# Designing a minibinder against a Shewanella GlyGly-CTERM protein

A site made largely of polar loops poses a chemical problem: water already solvates its asparagines, aspartates and exposed backbone, so a binder must replace those hydrogen bonds while fitting around the scattered aromatic side chains. Here such a site lies on a GlyGly-CTERM sorting domain-containing protein from Shewanella, and the binder is a helical miniprotein of 63 residues. All structures and outcomes described here are computed predictions, not experimental measurements.

Target sequence: MASTSQYEDATMKTPFQGTLSSLSIKTLMAAMMLAGSAAYASADTLTGSPIGAPMVSAVGTQLSDKPDSSRYVDDAMASELKARVQQIQAVAAEPKTREQVAAQKETSAKLQRSRQQSYGVYHEFSFYNAFARLFEDRDYDGFHRSFSVTFDADVYSNYPDESVPVYAELYLSRNGGDWVRYFTTETFYIRGANELDDYEVLTTLAQGYGTDHYDVLIDLYEVGYSDIVATISSDDTNDLYALPLESANYDTEEVVIDVEGGGSLGAGALALLALGACLRRRERK

Starting binder: MATYEELEARANELRKIAKRLRREFYAAKDSGNYSEEAEAEYDARNHPLLREHERVLMEMDRL

In the starting model, binder helix 1 sets N12 and R15 against target N238, forms salt bridges from K19 to target D215 and D235 and from R22 to D215, and reaches the backbone of target N175 with Y26. Helix 2 runs from target N175 past H213 and Y241 to the S70–Y72 loop. Each round mutates the incumbent, the best binder so far, and is judged against it.

## Helix 1 and helix 2 around target N238

Round 1 combines R15T and E37D. The bottom line is poorer predicted binding. Binder R15 hydrogen-bonds to target N238 and the backbone of S234 and D235, and lies against T237, N238 and Y241. In a different pose, threonine retains only the packing with N238 and Y241. Its shorter reach probably explains the loss, since position 37 has no stable target contact, although the mutations are not separated.

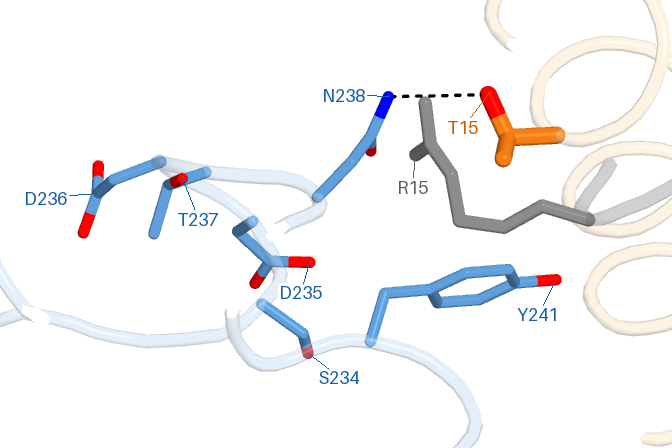
R15T near target S234, D235, N238 and Y241, with the old side chain gray, the new one orange and target residues blue. These views use one predicted model apiece and draw its polar contacts as dashes; the discussion ignores those that don't recur across predictions.

Round 2 pairs E37K with H53Q. With both in place, predicted binding falls sharply. Binder H53 hydrogen-bonds to target N238 and rests against N238 and Y241, whereas E37 has no lasting partner. The variant cannot be placed reliably, so its contacts are unknown. Losing the ring is a plausible cause, but the charge reversal may contribute.

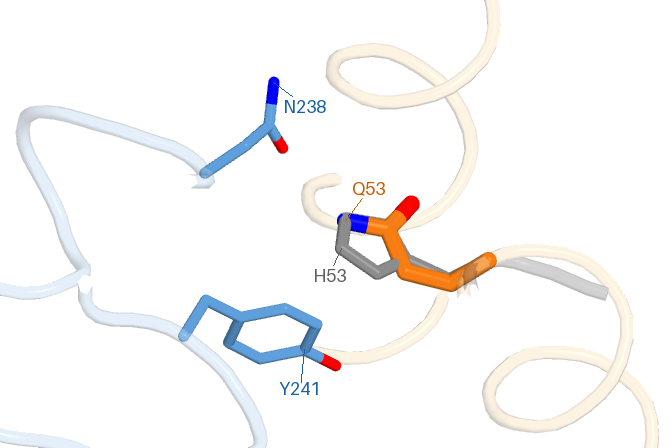
H53Q beside target N238 and Y241, with the variant superimposed on the earlier design's pose.

Round 3 introduces E39K and D61L. Computed affinity after these mutations is greatly reduced. Binder D61 touches target S70, while the leucine meets Y72 in a different pose. Position 39 makes no persistent contact in either design, and the contacts do not reveal which mutation is responsible.

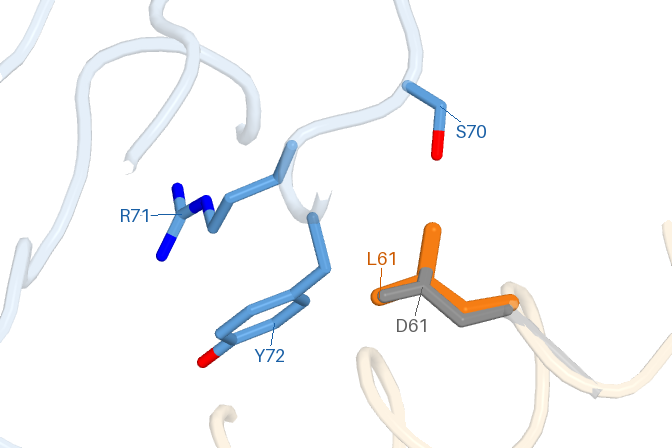
D61L near target S70, R71 and Y72, with the old binder superimposed on the new pose.

Round 4 tests R15Q with E39V. Given these mutations, affinity is expected to decrease steeply. No dependable pose emerges for the variant. Glutamine lacks the charge and reach of the arginine that bonds to target S234, D235 and N238. Together with round 1, this suggests that binder R15 is an anchor, though a second mutation accompanies each replacement.

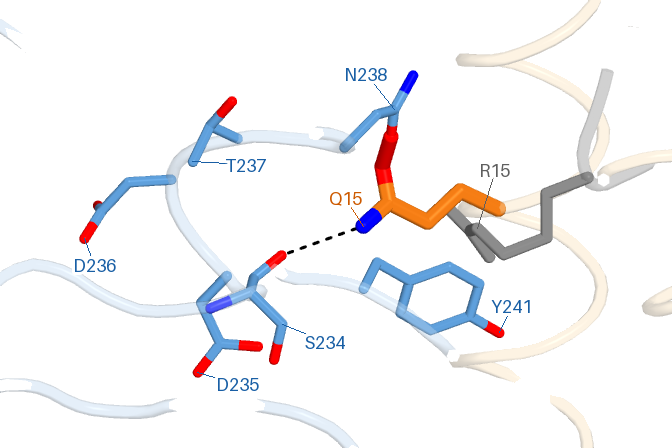
R15Q with target S234 through N238 and Y241.

Round 5 makes A18Q alone. Following this mutation, the binder is predicted to bind about as tightly as the incumbent. Alanine only grazes target Y241, whereas glutamine packs against it and forms a hydrogen bond, in a different pose. The new bond may merely repay the cost of removing water from the amide. The starting design remains the incumbent.

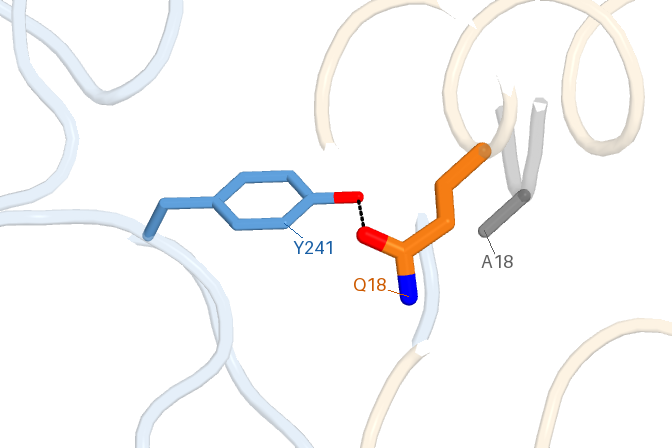
A18Q beside target Y241.

## Helix 2 at target Y72

Round 6 makes D61S. The net result is improved predicted binding, and this variant becomes the incumbent. The binder adopts a different pose, with position 61 moving from target S70 to Y72. Leucine also reaches Y72 in round 3, so that contact alone does not ensure a gain. A small, neutral, polar side chain may suit this loop, although E39K clouds the comparison with leucine.

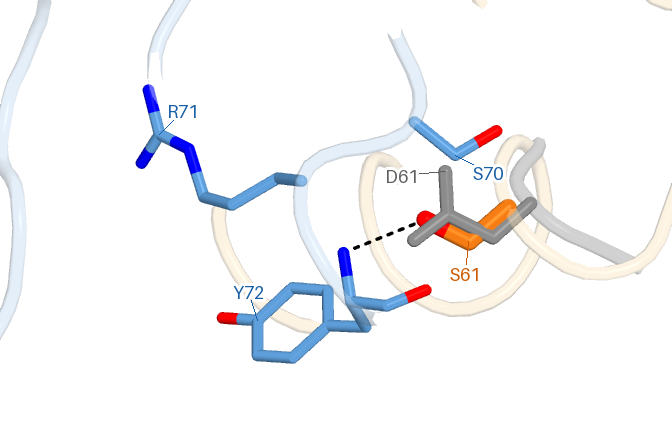
D61S near target S70, R71 and Y72, with the old binder overlaid on the new pose.

Round 7 tests E54L. With it in place, modelled binding falls. Binder E54 lightly brushes target Y72, H213 and P244. Leucine settles against Y72, but the pose shifts and binder S61 loses its own contact with that ring. The added hydrophobic contact thus appears to disturb a more favorable arrangement.

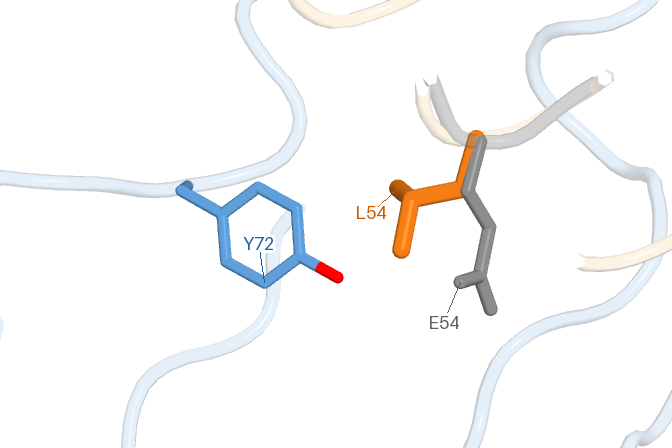
E54L beside target Y72, with the old binder overlaid on the new pose.

## The surface facing target N238 and Y241

Round 8 combines A11M and E39D. Predicted affinity after the pair is much reduced. Binder A11 scarcely reaches target N238, while methionine presses against it. The pose shifts, and binder K19 loses its salt bridge to target D215, along with its hydrogen bond and packing with S234. Position 39 still has no stable contact, making bulk at position 11 the likelier cause.

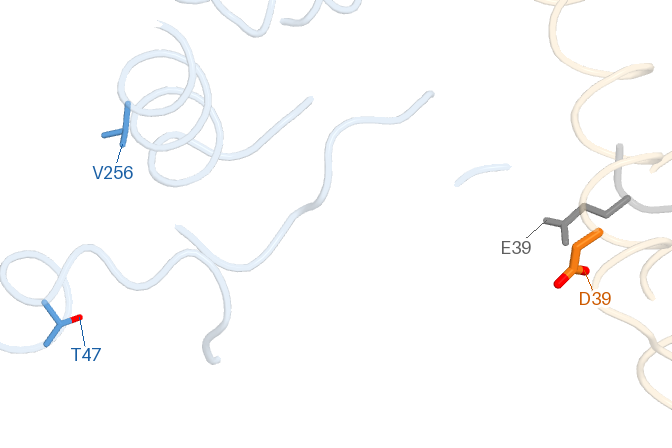
E39D shown with target T47 and V256.

Round 9 makes A11H alone. In this case, affinity is expected to decrease greatly. Histidine packs and hydrogen-bonds with target N238, and in the shifted pose binder Y42 and D43 gain hydrogen bonds to target N175. Yet binder K19 loses the same contacts as in round 8. Both results suggest that a large residue at position 11 levers helix 1 away from interactions worth more than those it adds.

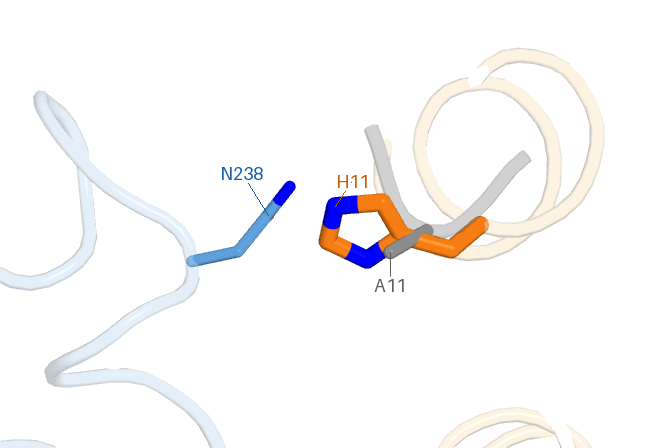
A11H beside target N238.

Round 10 pairs N12D with H53F. Following these mutations, the binder is predicted to bind more tightly, and both join D61S in the incumbent. Phenylalanine gives up the histidine's hydrogen bond to target N238 but extends its packing from Y241 to N238 and A242. The pose shifts, and binder D12 and E8 make backbone hydrogen bonds to target N238. Broader nonpolar packing could explain the gain, but neither mutation is tested alone.

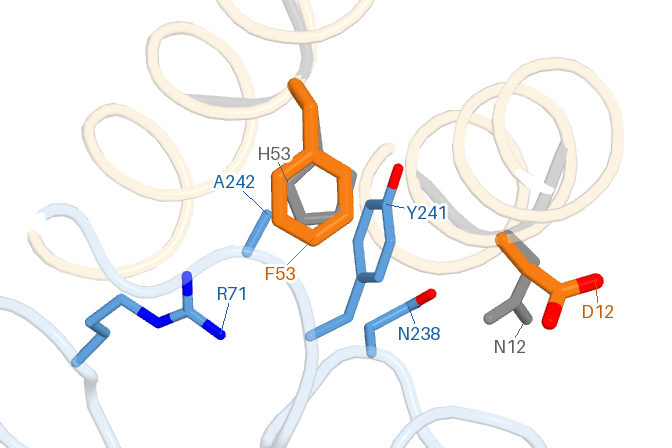
H53F and N12D among target R71, N238, Y241 and A242, with the old binder superimposed on the new pose.

Round 11 introduces E13S and A18G. The upshot is improved computed binding, and both are carried forward. Position 13 has no persistent target contact before or after, and glycine, like alanine, only skims target Y241. As the pose shifts, binder R22 gains packing with Y241, binder L50 loses it, and binder Y42 bonds to the backbone of target N175. Glycine may let the helices settle differently, but contacts at the mutated positions do not explain the gain.

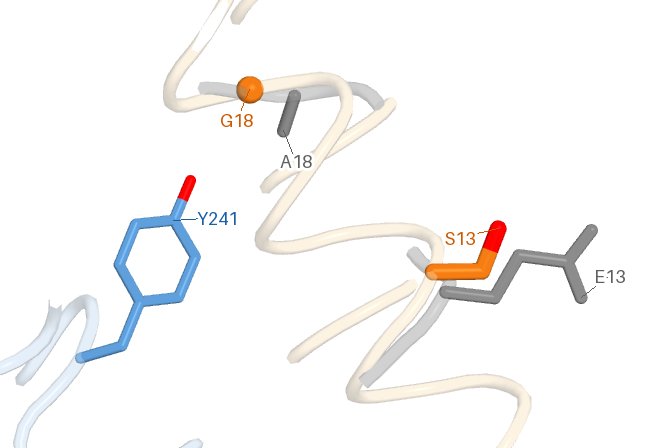
A18G and E13S with target Y241.

## The flanking loops at target R71 and N175

Round 12 combines S31A and M58Y. With both in place, predicted binding stays roughly level, and the incumbent is retained. Tyrosine lies against target Y72 as methionine does, and position 31 has no stable contact either way. In the shifted pose, binder S61 gains a hydrogen bond to the backbone of target R71, without evident benefit.

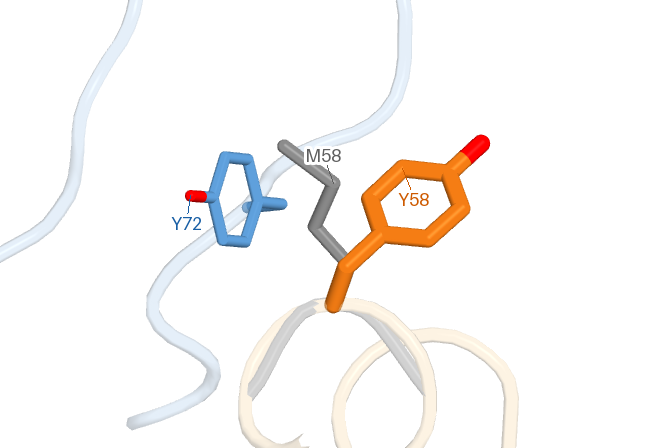
M58Y beside target Y72, with the old binder overlaid on the new pose.

Round 13 tests Y26M with M58F. Modelled affinity after these mutations is essentially unchanged, and neither is kept. Binder Y26 bonds to the backbone of target N175 and covers G176 and G177, all of which methionine merely grazes. F58 maintains the packing with target Y72. The pose shifts, costing binder Y42 and S61 their bonds to the backbone of target N175 and Y72, respectively, and binder E54 its packing with target H213. These contacts may contribute little, or F58 may compensate for them.

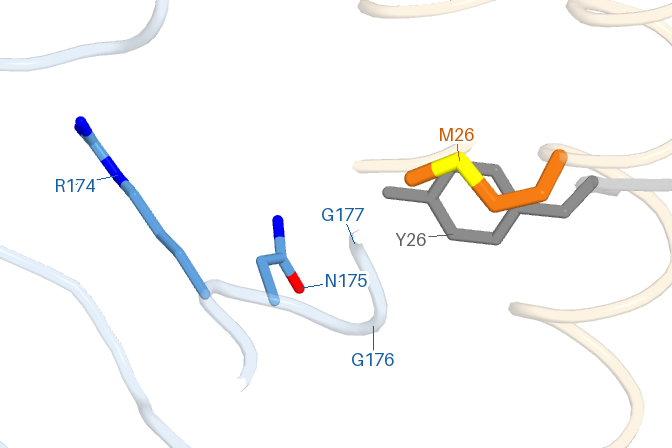
Y26M near target R174, N175, G176 and G177.

Round 14 makes L57K. With this mutation, affinity is expected to stay about the same, so the incumbent stands. Lysine preserves the leucine's packing with target R71 and adds a salt bridge to target D239, but brings its positive charge close to that of R71. The pose shifts, and binder D12 loses its backbone hydrogen bond to target N238. The gains and penalties plausibly cancel.

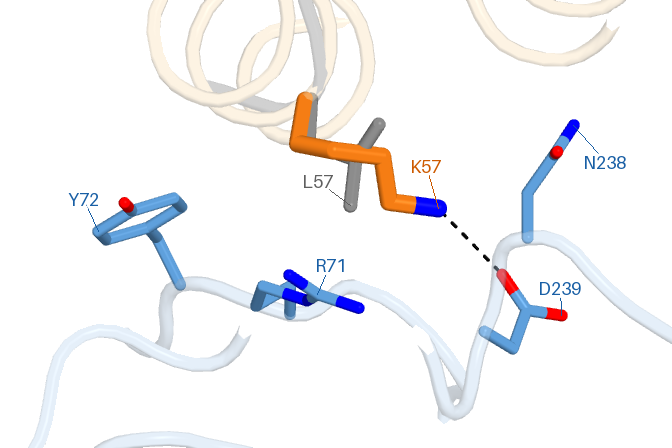
L57K among target R71, Y72, N238 and D239, with the old binder superimposed on the new pose.

## The interface as a whole

The best design is the round 11 variant, carrying N12D, E13S, A18G, H53F and D61S. It is predicted to bind far better than the starting design, and its interface is modelled with confidence.

Final binder: MATYEELEARADSLRKIGKRLRREFYAAKDSGNYSEEAEAEYDARNHPLLREFERVLMEMSRL

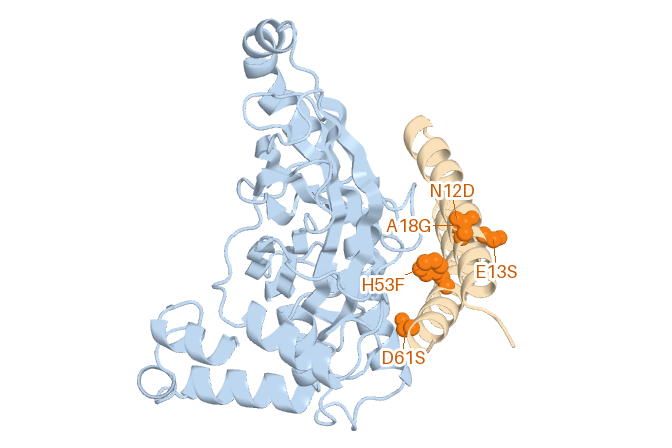
The final complex, with the target pale blue, the binder pale orange and side chains that differ from the start as orange spheres.

The predictions favor long, positively charged side chains on binder helix 1. R15 hydrogen-bonds along the target's S234–N238 loop, K19 pairs with target D215 and D235, and R22 pairs with D215. K19 and R22 are never mutated, so their importance is inferred from contacts.

On helix 2, the favored design has phenylalanine at position 53 against target N238, Y241 and A242, introduced together with aspartate at position 12 of helix 1, and serine at 61 beside target Y72. Binder Y26, Y42 and N46 hydrogen-bond to target N175, while binder L50 and E54 meet target H213. Positions 26, 57 and 58 appear tolerant of the replacements tested.

The predictions also favor keeping binder position 11 small, and glycine at 18 when paired with serine at 13. They argue against leucine at 54 and, on the evidence of paired mutations, against shortening R15, removing the ring at 53 or placing leucine at 61. At this site, an added contact seems worth little if it displaces those that already position the helices.